A glutamate on one of the target's helices sat in the middle of the binding site, ringed by side chains from an antibody's heavy chain. The target was an ArnR1-like winged helix-turn-helix domain-containing protein from Methanolobus, and the binder was an antibody Fv. Every structure and every effect on binding described here came from computation, with no experiment behind it.

Target sequence: MGSGYIRRSRTAISVEILKTALEGAKKTHIVYSANLNFDMVNRYLEMLEEKGLIERKGNLYVTTSKGKEFQEIAKELGL

Starting antibody: VH: EVQLLESGGGLVQPGGSLRLSCAASGFTFSLNRMSWVRQAPGKGLEWVSAISFRGTYTYYADSVKGRFTISRDNSKNTLYLQMNSLRAEDTAVYYCAKASLFDFIMDFWGQGTLVTVSS VL: DIVMTQSPDSLAVSLGERATINCKSSQSLSYSSGRSYFLAWYQQKPGQPPKLLIYWASKRQSGVPDRFSGSGSGTDFTLTISSLQAEDVAVYYCQQFYSDPPTFGQGTKVEIK

Co-folded model of the target and the binder:
């Protein structure tokens, strides 16, 4: 139901990825859940890792404590 | 301008309790992670506890888990630290610190309040 | 816990000369891409609370004079004061914000020679 007529913001996509990975998610699950291609998901995961919001544990991506708080703050601010 | 003012420190016997407060102004307190950091006399800095902006997440150093409780009242712009079962090693100046949004860097610190745990 | 080790423990520097403080972490302070380092520097003047100087290893906090600079990568980081002033007499701490709990170096005392 995502961006049929309006693109999601970078922050909205980031929040969606962080929410998906709260208890761990494979990259393929993130691709499906965020409705993105692999290239875009790879770019988002790289950015989120650089900010310390998500981390890689084996074949899973897991939202960090910073990532959990980030997505709550972003929702509070309507971002 | 950001201001943080700690209070509630004092002299207490081992096993006793104190409640520290940190009054905040000059920023939107309800959007910031807050932390307590302590410094024993003549010693370095030791992080004690942190709380997320809504209080959903609380974090504690192993040395204080089960004895200290962090909380906040966003309607009063106040951070708290309830300290129970105090020990001599808890003697320190206790600072409250605000974290920056999104990066959670402790970008402003209060003046501190002294807690002395002594017989 | 990530251990932060500073060197030297104390340092005496003449006014106007360069002061250099080193900080080593027990593990890398970056995630896999290696472009951002979760390292901050604080200044604590006598009788005062700590004050943030540098974050992300090299970014100066607003209001910090440009004689303060941070550098380094991986596990090795440096705070440099290019021309020491009298008001720079303080204890300096590095601190990692990579993982919980955040941890501090033991401090480096800078004095006027």
């Amino acid at each position: 139901m995502g961006s049929g007529y309006i693109r999601r913001s970078r922050t909205a996509i980031s929040v969606e990825i962080l929410k998906t990975a709260l208890e761990g998610a494979k990259k393929t699950h993130i691709v499906y859940s965020a409705n993105l291609n692999f290239d875009m998901v790879n770019r988002y995961l790289e950015m989120l890792e650089e900010k310390g919001l998500i981390e890689r544990k084996g074949n899973l991506y897991v939202t960090t404590s910073k990532g959990k708080e980030f997505q709550e703050i972003a929702k509070e601010l309507g971002l | 301008e950001v201001q943080l003012l700690e209070s509630g420190g004092g002299l207490v016997q081992p096993g006793g309790s104190l409640r520290l407060s940190c009054a905040a102004s000059g920023f939107t307190f309800s959007l910031n992670r807050m932390s307590w950091v302590r410094q024993a006399p003549g010693k370095g800095l030791e992080w004690v506890s942190a709380i997320s902006f809504r209080g959903t997440y609380t974090y504690y150093a192993d040395s204080v888990k089960g004895r200290f409780t962090i909380s906040r009242d966003n309607s009063k712009n106040t951070l708290y630290l309830q300290m129970n079962s105090l020990r001599a090693e808890d003697t320190a100046v206790y600072y409250c610190a605000k974290a920056s949004l999104f990066d959670f860097i402790m970008d402003f610190w209060g003046q501190g309040t002294l807690v002395t745990v002594s017989s | 816990d990530i251990v932060m080790t500073q060197s030297p423990d104390s340092l005496a520097v003449s006014l106007g000369e360069r002061a250099t403080i080193n900080c080593k972490s027990s593990q890398s302070l970056s995630y896999s891409s290696g472009r951002s380092y979760f390292l901050a520097w604080y200044q604590q003047k006598p009788g005062q609370p700590p004050k943030l100087l540098i974050y992300w290893a090299s970014k100066r906090q607003s209001g910090v004079p440009d004689r303060f600079s941070g550098s380094g990568s991986g596990t090795d980081f440096t705070l440099t004061i290019s021309s020491l002033q009298a008001e720079d007499v303080a204890v300096y701490y590095c601190q990692q914000f990579y993982s919980d709990p955040p941890t501090f170096g033991q401090g480096t005392k800078v004095e006027i020679k």

That glutamate was Glu69, which formed a salt bridge with heavy Arg33. The heavy loops covered its helix from Ser65 to Leu77, while the light chain reached Lys66 and the stretch around Glu50. Numbering runs sequentially along each chain, and residues without a heavy or light label belong to the target. Each mutant was built on the best design so far, called the template.

With heavy R33Q+T56I+Y59G and light R35P, predicted binding suffered badly. No reliable pose emerged, so only the old contacts offered clues. Heavy Arg33 and Tyr59 had both bonded to Glu69, and light Arg35 had paired with Glu46. Removing these partners from an acidic surface plausibly cost a great deal.

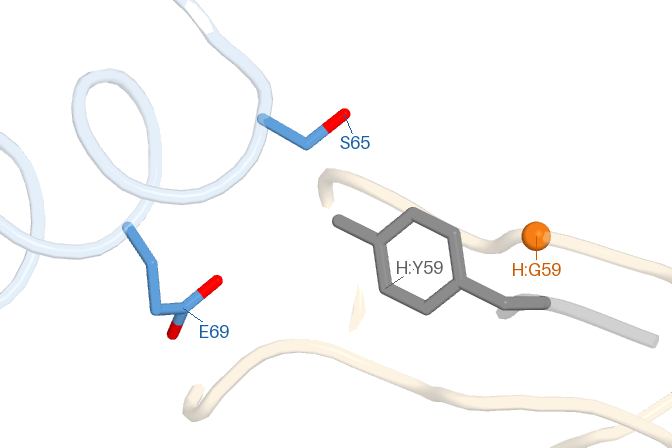
Heavy Y59G beside Ser65 and Glu69, with the old side chain in gray, the new one in orange and target residues in blue. In every panel, a dashed line is a polar contact in that particular model; the text goes by what most predictions agree on, which may be fewer bonds.

Heavy Y59I+F104K with light S36K+D100P made binding likely to be far poorer. Again the complex could not be modelled with confidence. Isoleucine could not replace heavy Tyr59's hydrogen bond to Glu69, and the lysine at heavy 104 put a positive charge where a ring had rested against Lys66 and Ile73. Light Ser36 and Asp100 had also supplied hydrogen bonds, so the blame could not be assigned.

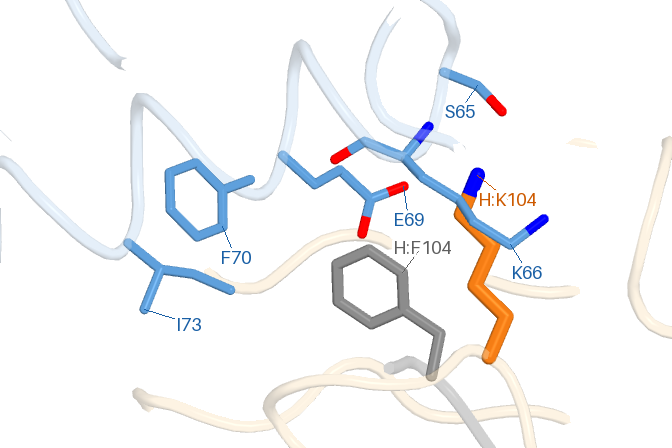
Heavy F104K, laid onto the earlier pose, near Lys66, Glu69 and Ile73.

The interaction made by heavy M106L with light S32G+S36T gained predicted strength over the template. Light Thr36 kept a hydroxyl and a hydrogen bond to Glu50, though it engaged that residue less fully than serine had. Heavy 106 made no lasting contact, and light 32 only grazed Glu49. Elsewhere, heavy Thr56 bonded to Glu72 as heavy Tyr57 lost its bond there. These small exchanges did not clearly explain the gain, but the mutant became the template.

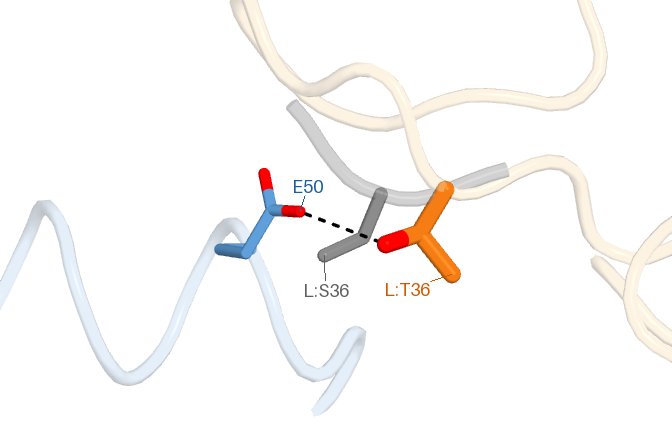
Light S36T next to Glu50.

In the screen, heavy Y57K+Y59H+L101T with light G34H was predicted to weaken binding greatly. The antibody shifted position. Heavy Lys57 paired with Glu49, whereas the tyrosine had lain against Lys68 and Glu72, and heavy His59 lost hold of the target. Heavy 101 left Ile73 for Lys27, and light His34 reached Glu23 and Leu60. The new polar contacts apparently could not repay the lost packing along the helix.

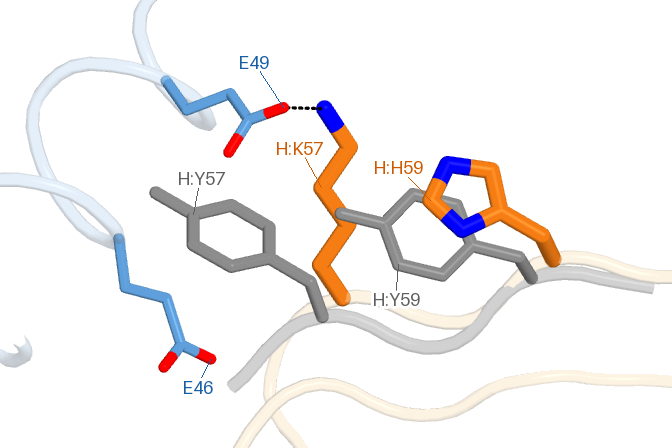
Heavy Y57K+Y59H with Glu46 and Glu49, the old binder laid onto the new pose.

Computationally, light G32S+T36S+F38H+F97Y bound far less favorably than the template. It yielded no trustworthy pose. The substitutions undid both recently adopted light-chain changes and altered two neighbors of Lys66: light Phe38, which had packed against it, and light Phe97, which had bonded to it through the backbone. The old contacts did not account for so large a drop.

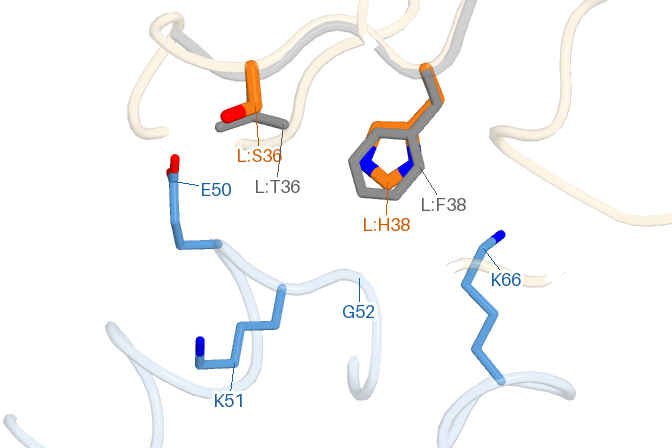
Light F38H+T36S, laid onto the earlier pose, near Glu50, Lys51 and Lys66.

Heavy F53H+F104H with light Y31L+F38H, when placed in the template, shifted predicted binding unfavorably. Each histidine found a hydrogen bond, heavy 53 to Glu76, heavy 104 to Glu69 and light 38 to Lys66, but each gave up packing on that same residue. Light Leu31 kept Glu49 and lost the tyrosine's reach to Gly52, Glu55 and Thr64. Trading broad aromatic surfaces for exposed hydrogen bonds seemed a poor bargain in this combination.

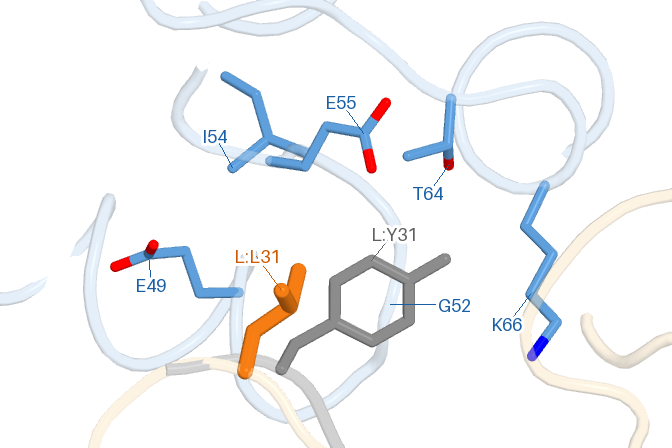
Light Y31L among Glu49, Gly52, Glu55 and Thr64.

As for heavy Y57N with light G34N+Y98M+D100N, modelled binding fell sharply. No dependable pose was found. Asparagine was probably too small to span Lys68 and Glu72 as heavy Tyr57 had, and light Tyr98 and Asp100 had bonded to Lys66 and Ser65, respectively. Any of these substitutions might have mattered.

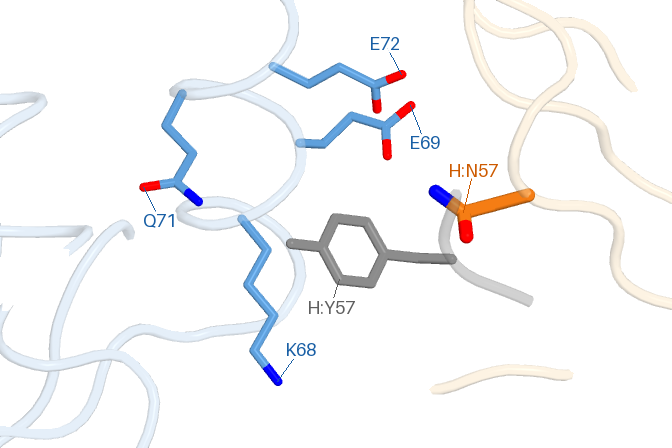
Heavy Y57N near Lys68 and Glu72.

With light G34S+F38H+F97Y, binding was expected to be poorer. Light Ser34 remained at the fringe of Glu50, and light Tyr97 kept the backbone bond to Lys66, which needs no particular side chain. Light His38, however, only brushed Lys66, and light Tyr98 lost its bond to it. A looser hold on this lysine may have explained the decline.

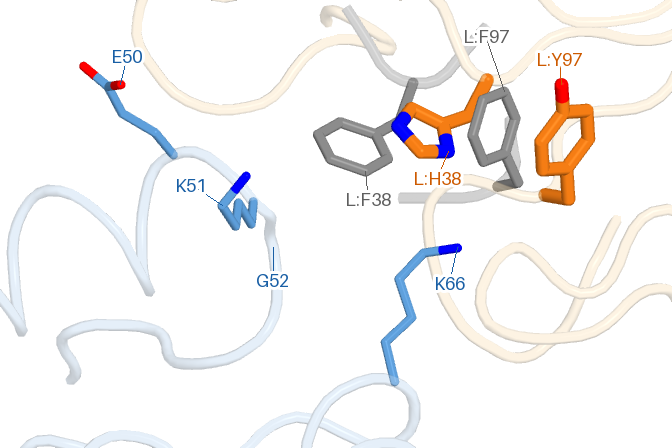
Light F38H+F97Y near Lys51, Gly52 and Lys66.

The mutant carrying heavy R33Y+S52R and light G32P lost much of the template's predicted strength. Its pose was unresolved. Tyrosine removed the salt bridge to Glu69, and the new arginine replaced small heavy Ser52, which had sat directly against that glutamate. Crowding may have kept it from standing in for the lost charge, though the proline could also have strained the light loop.

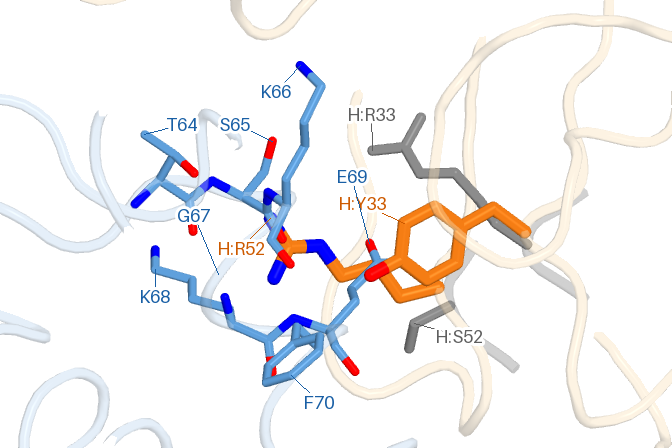
Heavy S52R+R33Y, laid onto the earlier pose, near Lys68, Glu69 and Phe70.

Heavy L31V+F53L with light F38Y was predicted to leave binding about unchanged. The shorter heavy Val31 lost its packing on Ile73 and Leu77. Heavy Leu53 still covered Glu72, Ile73 and Glu76 and added a backbone bond to Glu72, while light Tyr38 kept Lys66 and bonded to the backbone of Lys51 and Gly52. Gains and losses appeared to cancel, and the template stayed.

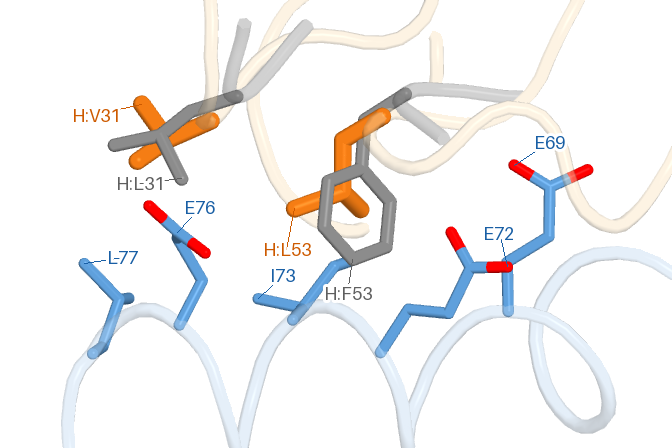
Heavy F53L+L31V along Glu72, Ile73, Glu76 and Leu77.

In the calculations, heavy R54Q with light G32S+S99Q bound unfavorably compared with the template. Heavy Gln54 reduced a salt bridge with Glu76 to a neutral hydrogen bond, and heavy Phe53 moved toward Glu69 and Phe70. Light Ser32 gained a bond to Glu49, while light 99 stayed peripheral. The missing positive charge was a plausible cause, though it was not tested alone.

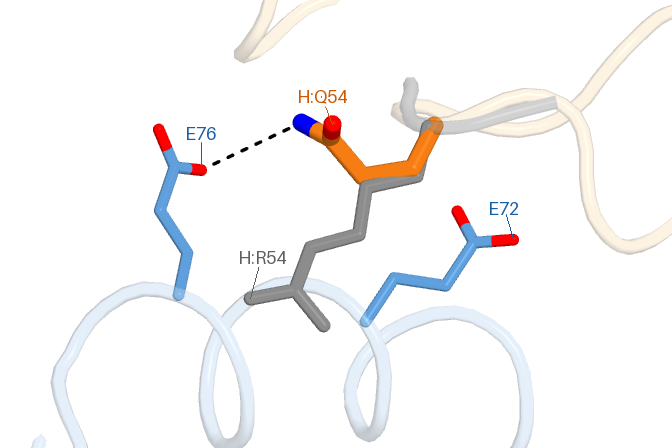
Heavy R54Q with Glu72 and Glu76, the old binder laid onto the new pose.

Placing heavy F102W+I105V and light F38H+F97Y in the template shifted predicted binding favorably. Heavy Phe102 had lain on Phe70, Ile73 and Leu77. The larger tryptophan kept Phe70 and reached a largely hydrophobic pocket involving Thr11, Ser14, Met47, Lys51 and Leu53. Heavy Val105 made no steady contact. Light His38 bonded to Lys66 and the backbone of Glu50, and light Tyr97 kept its backbone bond. Because this light pair had appeared in weaker mutants, the tryptophan was the likeliest source of the gain. This mutant became the template.

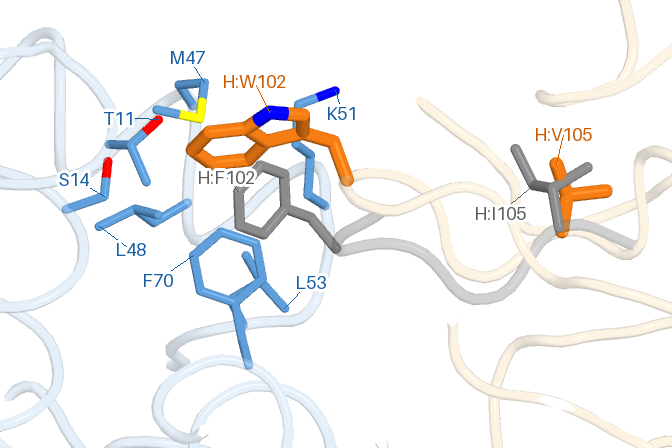
Heavy F102W+I105V with Thr11, Met47, Leu53 and Phe70, the old binder laid onto the new pose.

In the case of heavy T56V+D103Y+F104Y, predicted binding deteriorated severely. No convincing pose remained. Valine lacked the hydroxyl heavy Thr56 had offered Glu72, and replacing heavy Asp103 removed a salt bridge with Lys51. Heavy Tyr104 also added a hydroxyl to a ring that had fitted against Lys66 and Glu69, possibly crowding it.

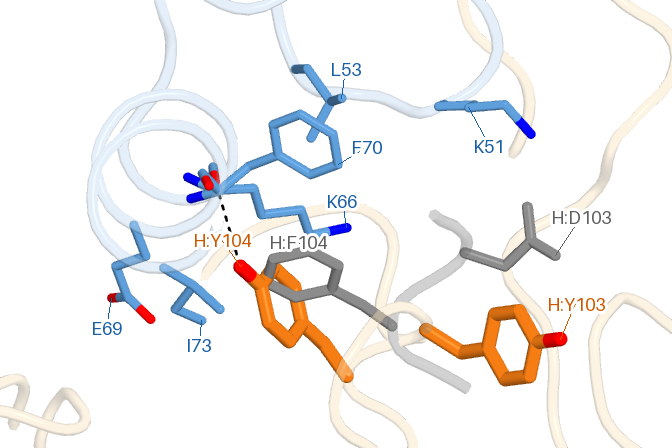
Heavy F104Y+D103Y near Lys51, Lys66 and Glu69.

Heavy W102F+L106M with light T36S was likely to bind much more poorly. Heavy Phe102 withdrew from the pocket to Phe70, Ile73 and Leu77, and heavy Ser30 lost Glu76. Light Ser36 regained its fuller contact with Glu50, while heavy Met106 stayed clear of the target. The emptied pocket was the most evident loss.

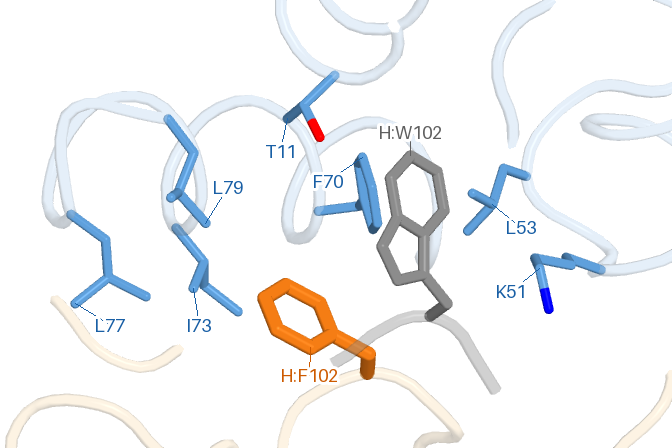
Heavy W102F among Thr11, Leu53, Phe70 and Leu77.

The modelled interaction of heavy F53H+W102F with light Y31S was far weaker than the template's. Heavy His53 bonded to Glu76 but lost packing on Glu69 and Phe70, and light Ser31 touched Glu49 instead of Gly52. Heavy Phe102 again left the pocket. Its reversion had now failed with different companions, strengthening the case for tryptophan.

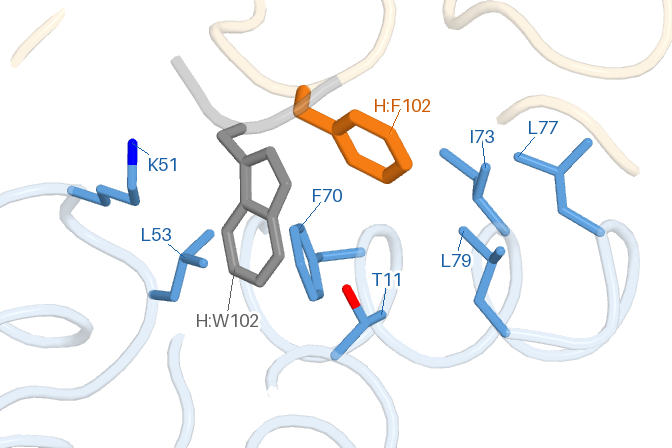
Heavy W102F near Phe70, Ile73, Leu77 and Leu79.

The best design therefore carried heavy F102W+I105V+M106L and light S32G+S36T+F38H+F97Y. It was predicted to bind far better than the starting antibody, with a confidently modelled interface.

Final antibody: VH: EVQLLESGGGLVQPGGSLRLSCAASGFTFSLNRMSWVRQAPGKGLEWVSAISFRGTYTYYADSVKGRFTISRDNSKNTLYLQMNSLRAEDTAVYYCAKASLWDFVLDFWGQGTLVTVSS VL: DIVMTQSPDSLAVSLGERATINCKSSQSLSYGSGRTYHLAWYQQKPGQPPKLLIYWASKRQSGVPDRFSGSGSGTDFTLTISSLQAEDVAVYYCQQYYSDPPTFGQGTKVEIK

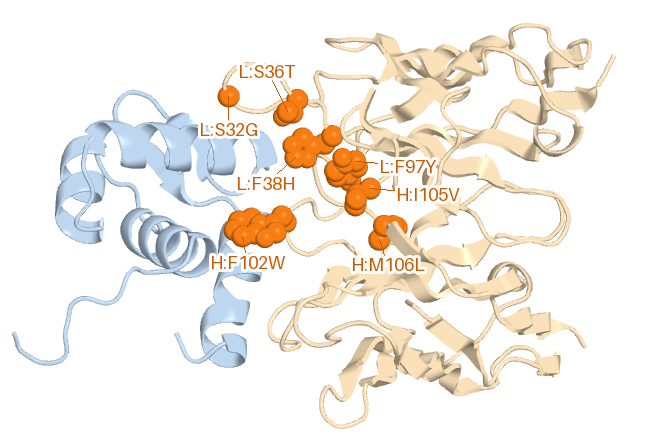
The final complex, with the target in pale blue, the binder in pale orange and side chains that differ from the start as orange spheres.

For this target, the predictions favored a hydrophobic anchor surrounded by matched charges. Tryptophan at heavy 102 filled the pocket by Met47, Leu53 and Phe70, with leucines at heavy 31 and 101 covering Ile73. Arginines at heavy 33 and 54 met Glu69 and Glu76, and aspartate at heavy 103 met Lys51. Aromatic rings at heavy 57, 59 and 104 lay along the helix, while heavy 53 appeared to accept phenylalanine or leucine. Threonines at heavy 56 and light 36 supplied hydrogen bonds to Glu72 and Glu50. Histidine at light 38 bridged Glu50 and Lys66, though it appeared in a gain only alongside the tryptophan.

The predictions argued against shrinking the anchor, removing those salt bridges, or replacing the helix-facing rings with small or polar side chains. Since substitutions always came in groups, these preferences remained inferences, best supported at heavy 102.